The starting design is an antibody Fv modelled against the helices and strands of an ABM domain-containing protein from Campylobacter.

Target sequence: MVGFYVNVKLKAGCEAKFEEILKEIVPASRKDKGCISYECGVVAGTQREYCFMESWENLESQKEHMKSAHMVKNAAALEACKESQEVKIINFVSVKE

Starting design: VH: QVQLQESGPGLVKPSETLSLTCTVSGFSIGSYGLHWVRQAPGKGLEWLGVILDVVYIEYNTPFTSRLTISVDTSKNQFSLKLSSVTAADTAVYYCARGNFRYFDHWGQGTLVTVSS VL: EIVLTQSPDFQSVTPKEKVTITCRASQSVGSLLHWYQQKPDQSPKLLIKHASILESGIPSRFSGSGSGTDFTLTINSLEAEDAATYYCQQGAEPPITFGQGTKLEIK

Backbone model:
Amino acid sequence: MVGFYVNVKLKAGCEAKFEEILKEIVPASRKDKGCISYECGVVAGTQREYCFMESWENLESQKEHMKSAHMVKNAAALEACKESQEVKIINFVSVKE
Amino acid sequence: QVQLQESGPGLVKPSETLSLTCTVSGFSIGSYGLHWVRQAPGKGLEWLGVILDVVYIEYNTPFTSRLTISVDTSKNQFSLKLSSVTAADTAVYYCARGNFRYFDHWGQGTLVTVSS
Amino acid sequence: EIVLTQSPDFQSVTPKEKVTITCRASQSVGSLLHWYQQKPDQSPKLLIKHASILESGIPSRFSGSGSGTDFTLTINSLEAEDAATYYCQQGAEPPITFGQGTKLEIK
Repeated sequence: MVGFYVNVKLKAGCEAKFEEILKEIVPASRKDKGCISYECGVVAGTQREYCFMESWENLESQKEHMKSAHMVKNAAALEACKESQEVKIINFVSVKE
Repeated sequence: QVQLQESGPGLVKPSETLSLTCTVSGFSIGSYGLHWVRQAPGKGLEWLGVILDVVYIEYNTPFTSRLTISVDTSKNQFSLKLSSVTAADTAVYYCARGNFRYFDHWGQGTLVTVSS
Repeated sequence: EIVLTQSPDFQSVTPKEKVTITCRASQSVGSLLHWYQQKPDQSPKLLIKHASILESGIPSRFSGSGSGTDFTLTINSLEAEDAATYYCQQGAEPPITFGQGTKLEIK
């Protein structure tokens, strides 16, 4: 299980457009093979910083997600909204109940 | 002021290992795809592979058995090792920053000649 | 592997003319086609990302268009400094591949 933490700072005025794109990509991404969870939200205390919080069964699942129709279709529109981004790959600590 | 700079030996003997280092500044090395691209004299560009953090690595198919890309975040460096080189590996080697789609910043490039 | 074929391989051009360079992909890459300029003895420089988005700091005389398999880079009023080799590059699927290049020279 591997996580992707993607912090995205938006260009001013792109918030509404970005959130419209999220309405398509978030539900579709949750259905991608090997997706365990897929969420995106506004970073508390900011107005233009968003975080994708994703978990995947393995890296191959996430690589296939990047080639999906919904990600490829929306790639240019997402890029147009971004001022910057930062990616962290997470190896989860194994925790038993 | 994003900067990338290749360094390493300009001459490597056949059958030995080509080893290059890219030193970066102006960005967090772990947050971007770090790529190696080469260009044989008078030829086009050839993508070798990418590393993001220590865990996401992908190599171009012809190089999977010979190529190692690694990162040292404490030194702001990432490296290329290409084993068992031949004259066909003579090229200008570029390090580049990007995502998994395109390259937004490139190093100056360094010529590596494989010759006895 | 996705093969990118550029046309023409070489073009001799006059300043202030409109120049068009094409790139054809062997399969659809959506909008994930990017353009680079490489001047002699220099590293490549990103011009256009995602088929049509101009990179920051690139002059507005450069533009890109297309989707799927057929893409075009346009220089609307060529300047002498635009003499270079131009490459298209796809980012739709690994391995990342480049076109063979188009060399522009000034008459």

Numbering is sequential along each chain, and binder residues are marked VH or VL. VH Leu52, Val55 and Tyr56 gather around target Ile89, while VH Ser31 hydrogen-bonds to target Glu86. VH Tyr102 and VL Lys49, His50 and Ile53 surround target Glu79. All structures and outcomes here are computed predictions, so real binding may differ. Each variant is compared with the parent, the best design so far.

Problem: What follows from swapping VL histidine 50 to lysine?

Solution: The swap is predicted to be damaging. Histidine rests against target Ala75, Ala76 and Glu79, whereas the variant cannot be placed reliably. Lysine could complement the glutamate's charge, but the ring may fit this helical surface better.

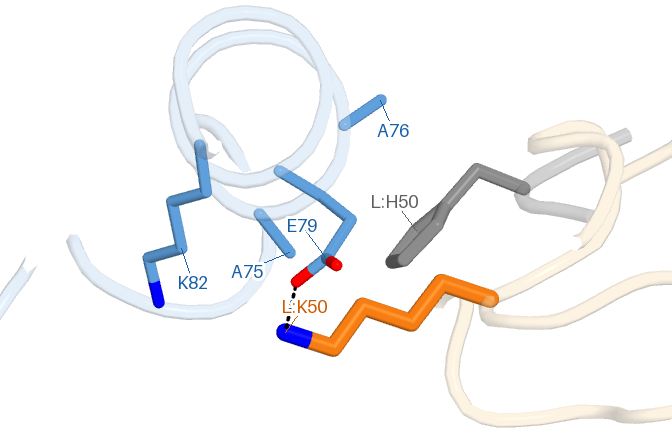
VL histidine 50 to lysine, with the old side chain gray, the new one orange, and target Ala75, Ala76, Glu79 and Lys82 blue. The close-ups each come from a single predicted structure, whose polar contacts are dashed; some don't hold up in repeat predictions, and the text doesn't count them.

Problem: How does VH glycine 30 to asparagine fare?

Solution: It is level with the parent by the score and is not kept. Glycine only grazes target Val87, leaving little contact to lose, although the variant's binding geometry is uncertain.

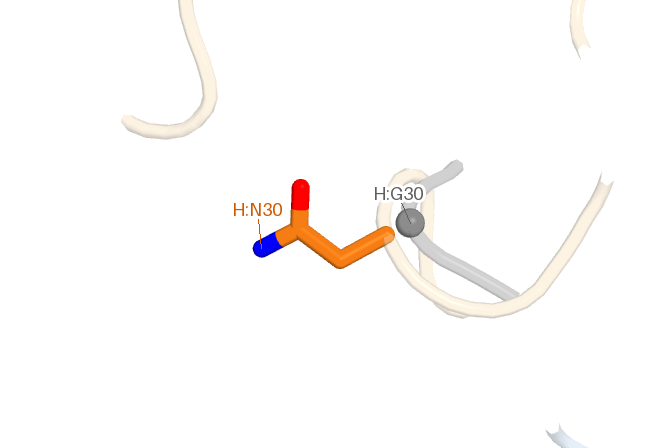
VH glycine 30 to asparagine, with no target residue near enough to draw.

Problem: What is the effect of VL serine 31 to threonine?

Solution: This variant is inferior by the score. Serine, in CDR-L1, brushes target Val72 and Ala76, and threonine yields no dependable model. Such faint contacts do not explain the cost of an added methyl group.

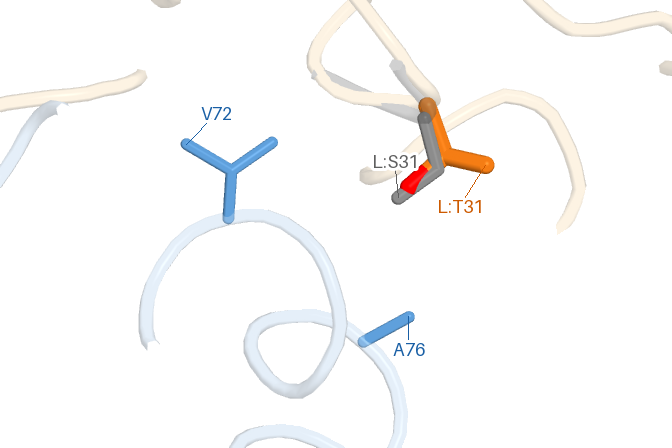
VL serine 31 to threonine beside target Val72 and Ala76.

Problem: How does VH valine 55 to glutamate compare?

Solution: A damaging effect is predicted. Valine, in CDR-H2, lies against target Ile89. The variant's placement is unresolved, but a charged group probably suits that nonpolar neighbour poorly.

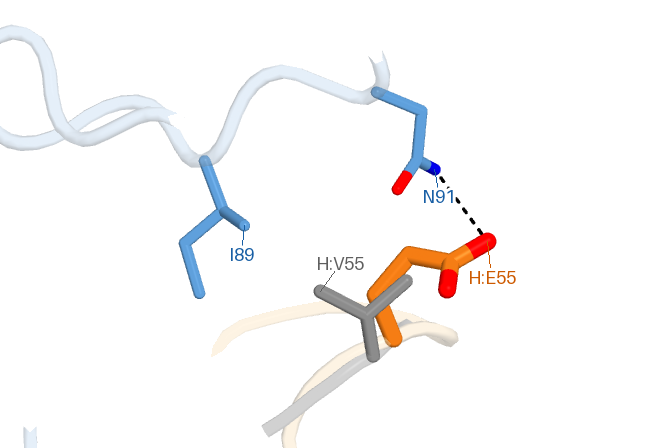
VH valine 55 to glutamate near target Ile89 and Asn91.

Problem: What does VH serine 31 to leucine do?

Solution: By the score, leucine is inferior. Serine touches target Glu86 and hydrogen-bonds to it, while the variant has no reliable arrangement. Leucine's bulk and lack of a hydroxyl may both count against it beside an acidic residue.

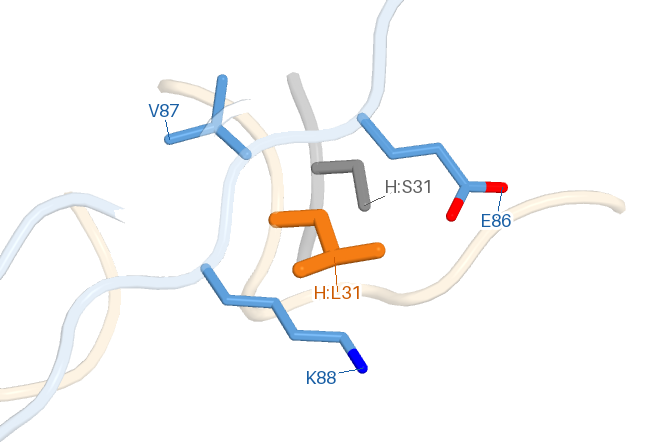
VH serine 31 to leucine with target Glu86, Val87 and Lys88.

Problem: What comes of VH aspartate 53 to alanine?

Solution: The swap is predicted to be tolerated, and the parent stays. Aspartate skims target Ile89, whereas alanine packs against it, and VH Glu58 gains a salt bridge to target Lys63. Losses may offset these gains: VH Ser31 gives up its hydrogen bond to target Glu86, and VH Leu52 and Tyr56 lose their packing with target Val87 and Ile89, respectively.

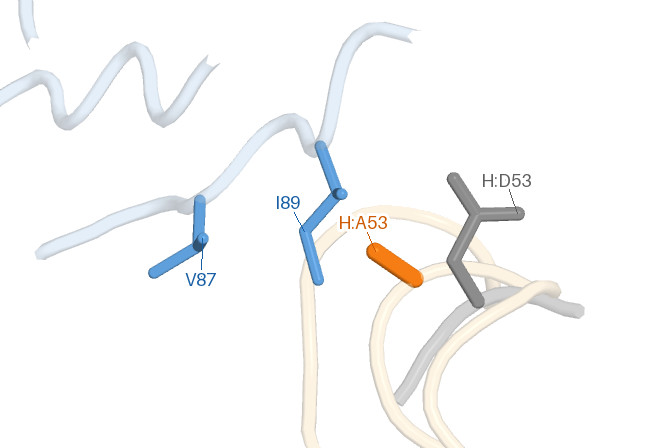
VH aspartate 53 to alanine beside target Val87 and Ile89.

Problem: Where does VL proline 94 to tyrosine rank?

Solution: It is inferior to the parent by the score. Proline scarcely reaches target Lys67, and the variant cannot be positioned with confidence. Proline's rigidity may help to shape CDR-L3.

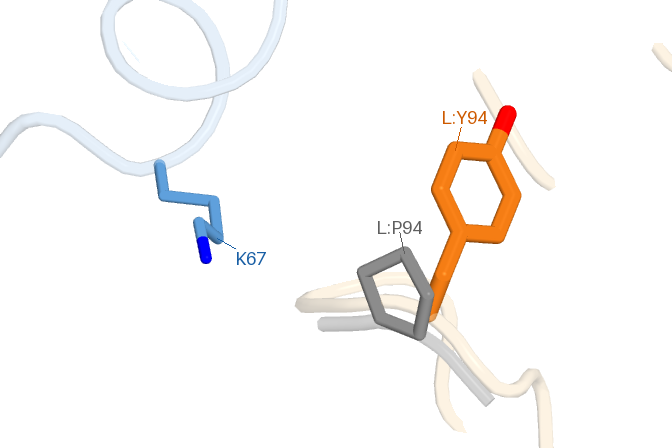
VL proline 94 to tyrosine, overlaid on the parent's pose, near target Lys67.

Problem: What about VL glutamate 93 to tyrosine?

Solution: Tyrosine is predicted to be damaging. Glutamate lies against target Lys67, and no trustworthy contacts emerge for its replacement. Removing a negative charge beside the lysine is a plausible cause.

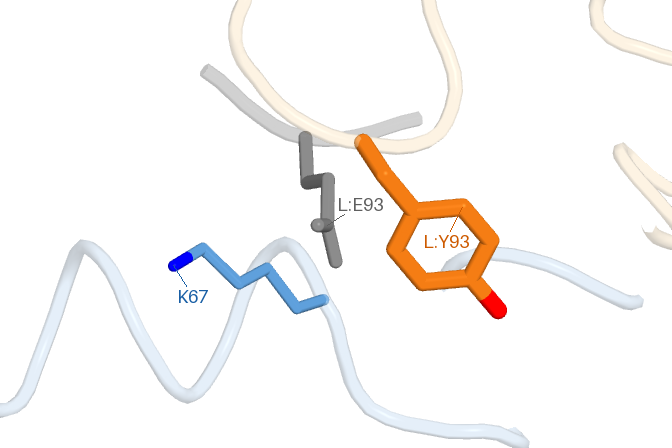
VL glutamate 93 to tyrosine beside target Lys67.

Problem: How does the design respond to VL leucine 32 to tyrosine?

Solution: The score marks this variant as inferior. Leucine fits against target Val72 and Ala75, while tyrosine leaves the complex uncertain. This small nonpolar patch may lack room for an aromatic ring.

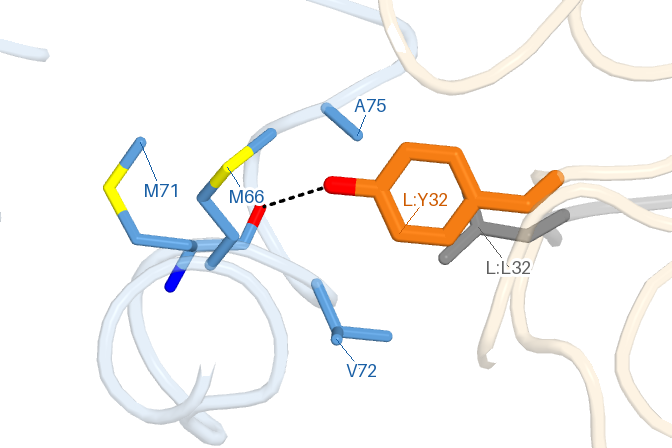
VL leucine 32 to tyrosine with target Met66, Met71, Val72 and Ala75.

Problem: What comes of VH aspartate 53 to glycine?

Solution: The swap is predicted to be highly advantageous, and this variant becomes the parent. Glycine, like aspartate, only skims target Ile89. Elsewhere, VH Tyr32 now packs against target Glu86 and VH Glu58 forms a salt bridge with target Lys63, while VH Ser31 loses its hydrogen bond to target Glu86.

Alanine also removes the charge and gains that bridge, so these changes alone cannot explain the result. Glycine's small size or backbone freedom may let CDR-H2 settle without sacrificing the neighbouring packing lost with alanine.

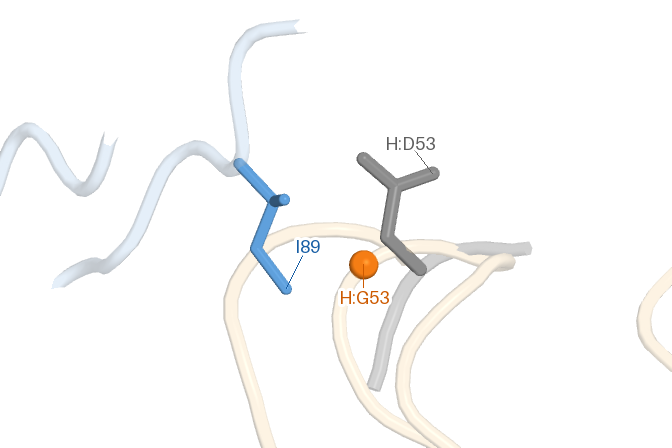
VH aspartate 53 to glycine beside target Ile89.

Problem: On this parent, what does VL serine 31 to threonine do?

Solution: It is now predicted to be tolerated, but is not kept. Of serine's faint contacts with target Val72 and Ala76, threonine retains only the latter. The same swap can evidently fare differently on different parents.

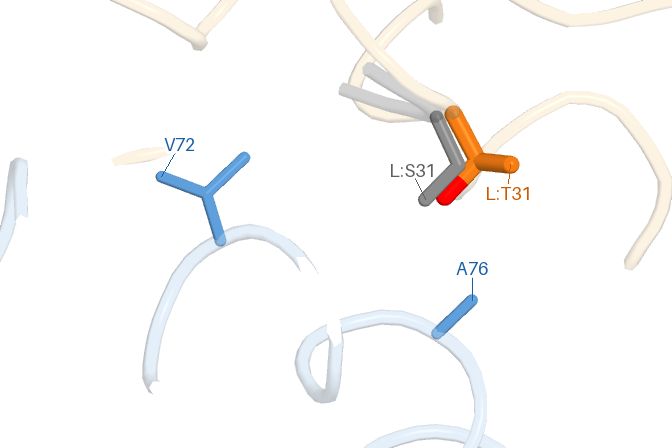
VL serine 31 to threonine near target Val72 and Ala76.

Problem: How does VH asparagine 99 to leucine fare?

Solution: The variant is far inferior by the score. Asparagine has only marginal contact with target Glu79, and leucine gives no dependable placement. That contact hardly explains so large a drop, though the polar amide may support the shape of CDR-H3.

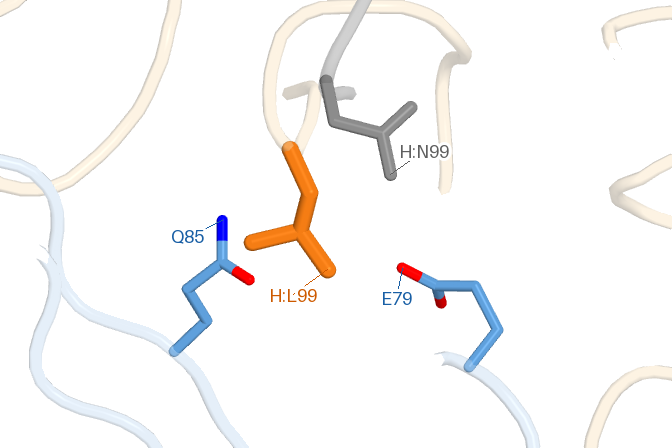
VH asparagine 99 to leucine with target Glu79 and Gln85.

Problem: What follows from VL leucine 32 to tryptophan?

Solution: This swap is predicted to be severely damaging. Leucine's fit against target Val72 and Ala75 gives way to an unresolved complex. As with tyrosine, the ring is probably too bulky.

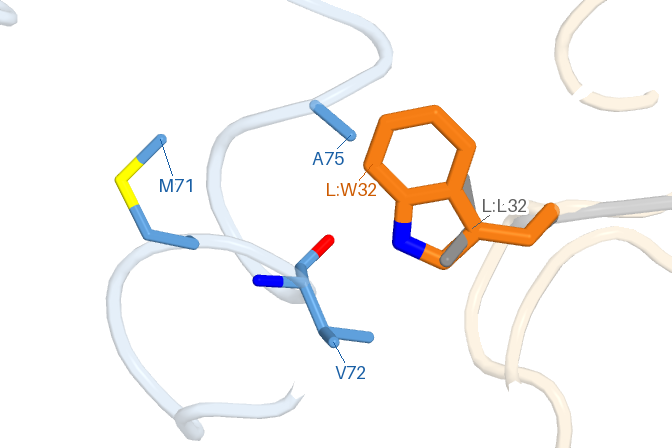
VL leucine 32 to tryptophan, overlaid on the parent's pose, with target Met71, Val72 and Ala75.

Problem: What is the effect of VL alanine 92 to leucine?

Solution: Far superior by the score, this variant becomes the parent. Alanine hardly reaches target Lys67, whereas leucine packs against it. VL Glu93 also gains a salt bridge to that lysine, and VH Arg101 settles against target Met66. Leucine may steady the lysine's hydrocarbon stem, helping its charged tip meet the glutamate.

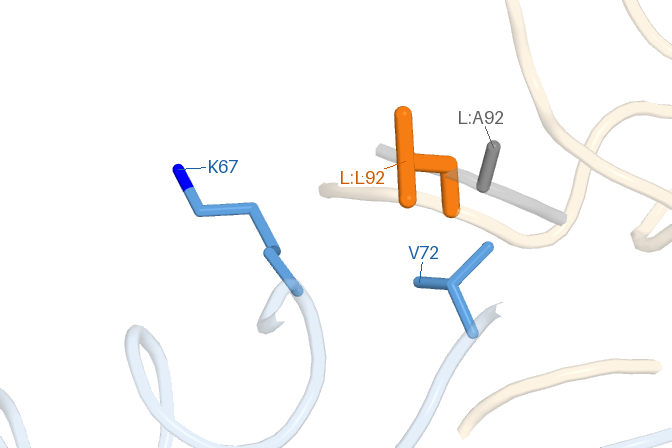
VL alanine 92 to leucine near target Lys67 and Val72.

Problem: With VL Leu92 present, how does VL serine 31 to threonine compare?

Solution: The two are about equal by the score, so serine stays. Both side chains merely brush target Val72 and Ala76, and the methyl group appears to add nothing useful.

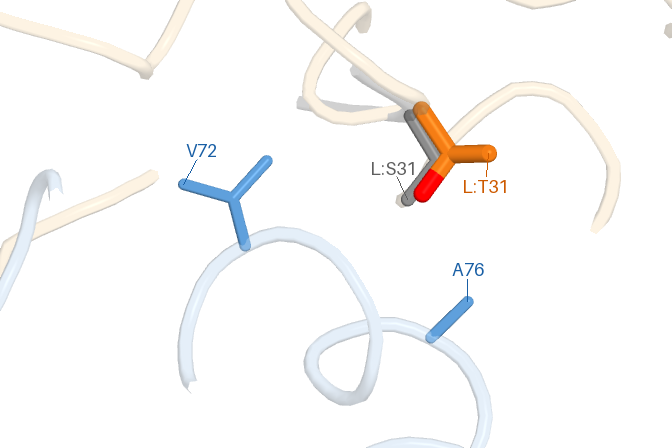
VL serine 31 to threonine with target Val72 and Ala76.

Problem: What happens when VH glycine 30 to asparagine, VH valine 54 to proline and VL glutamate 55 to glutamine are combined?

Solution: The combination is predicted to be advantageous, and all three swaps enter the parent. VH Asn30 grazes target Val87 just as glycine does, and the other two positions make no consistent target contact before or after. The backbone of VH Ile57 gains a hydrogen bond to target Lys63. An indirect effect on loop shape is plausible, but no single swap can take the credit.

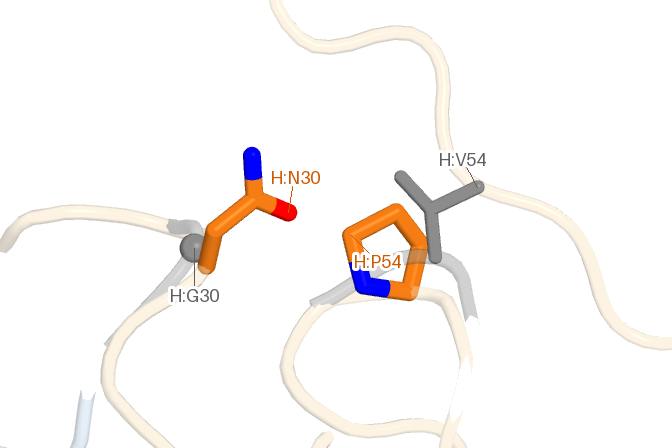
VH glycine 30 to asparagine and VH valine 54 to proline, with no target residue near enough to draw.

Problem: Where does VL glycine 30 to aspartate rank?

Solution: Predicted to be tolerated, it ranks alongside the parent and is not kept. Aspartate packs against target Val72, which glycine only skims, and VL Leu92 also gains contact there. However, VH Tyr32 loses a hydrogen bond to the backbone of target Gln85, and VH Phe100 loses its packing with target Phe4. The gains and losses may cancel.

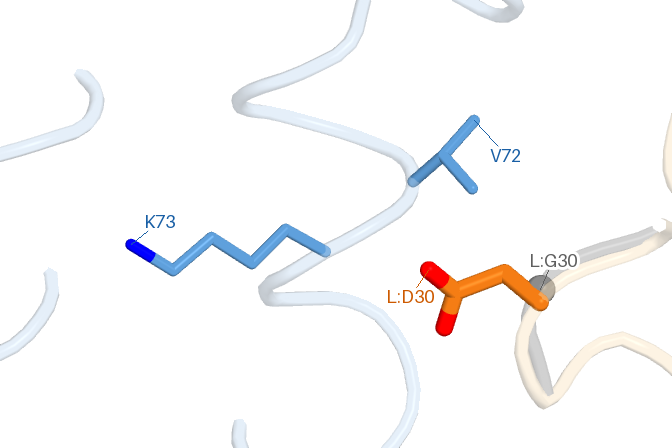
VL glycine 30 to aspartate beside target Val72 and Lys73.

The best design overall carries VH Asn30, Gly53 and Pro54 with VL Gln55 and Leu92. It is far superior to the start by the score, and its interface is modelled with confidence.

Final design: VH: QVQLQESGPGLVKPSETLSLTCTVSGFSINSYGLHWVRQAPGKGLEWLGVILGPVYIEYNTPFTSRLTISVDTSKNQFSLKLSSVTAADTAVYYCARGNFRYFDHWGQGTLVTVSS VL: EIVLTQSPDFQSVTPKEKVTITCRASQSVGSLLHWYQQKPDQSPKLLIKHASILQSGIPSRFSGSGSGTDFTLTINSLEAEDAATYYCQQGLEPPITFGQGTKLEIK

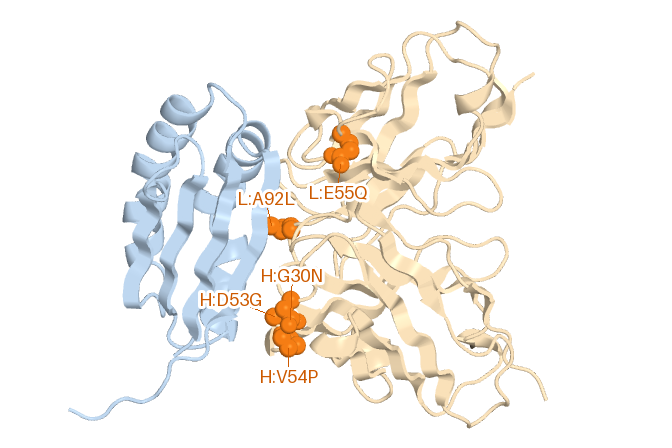
The final complex, with the target pale blue, the binder pale orange and side chains that differ from the start as orange spheres.

Along the target's strands, the predictions favor nonpolar side chains, with VH Leu52 and Val55 covering the patch at target Val87 and Ile89, and the rings of VH Tyr56 and Phe100 meeting target Phe4. Small, polar VH Ser31 and aromatic VH Tyr32 lie against target Glu86.

On the helices, they favor complementary charges: VH Glu58 with target Lys63, VL Glu93 with target Lys67, and VL Lys49 with target Glu79. VH Tyr102 and VL His50 and Ile53 also engage that glutamate, VH Arg101 holds target Met66, and aliphatic VL Leu32 meets target Val72.

Glycine at VH 53 and leucine at VL 92 bring the largest predicted gains. Neither is among the final model's main contacts, so they may act by supporting their neighbours. The swaps to avoid are aromatics at VL 32, tyrosine at VL 93 or 94, lysine at VL 50, glutamate at VH 55, and leucine at VH 31 or 99, while threonine at VL 31 is at best neutral.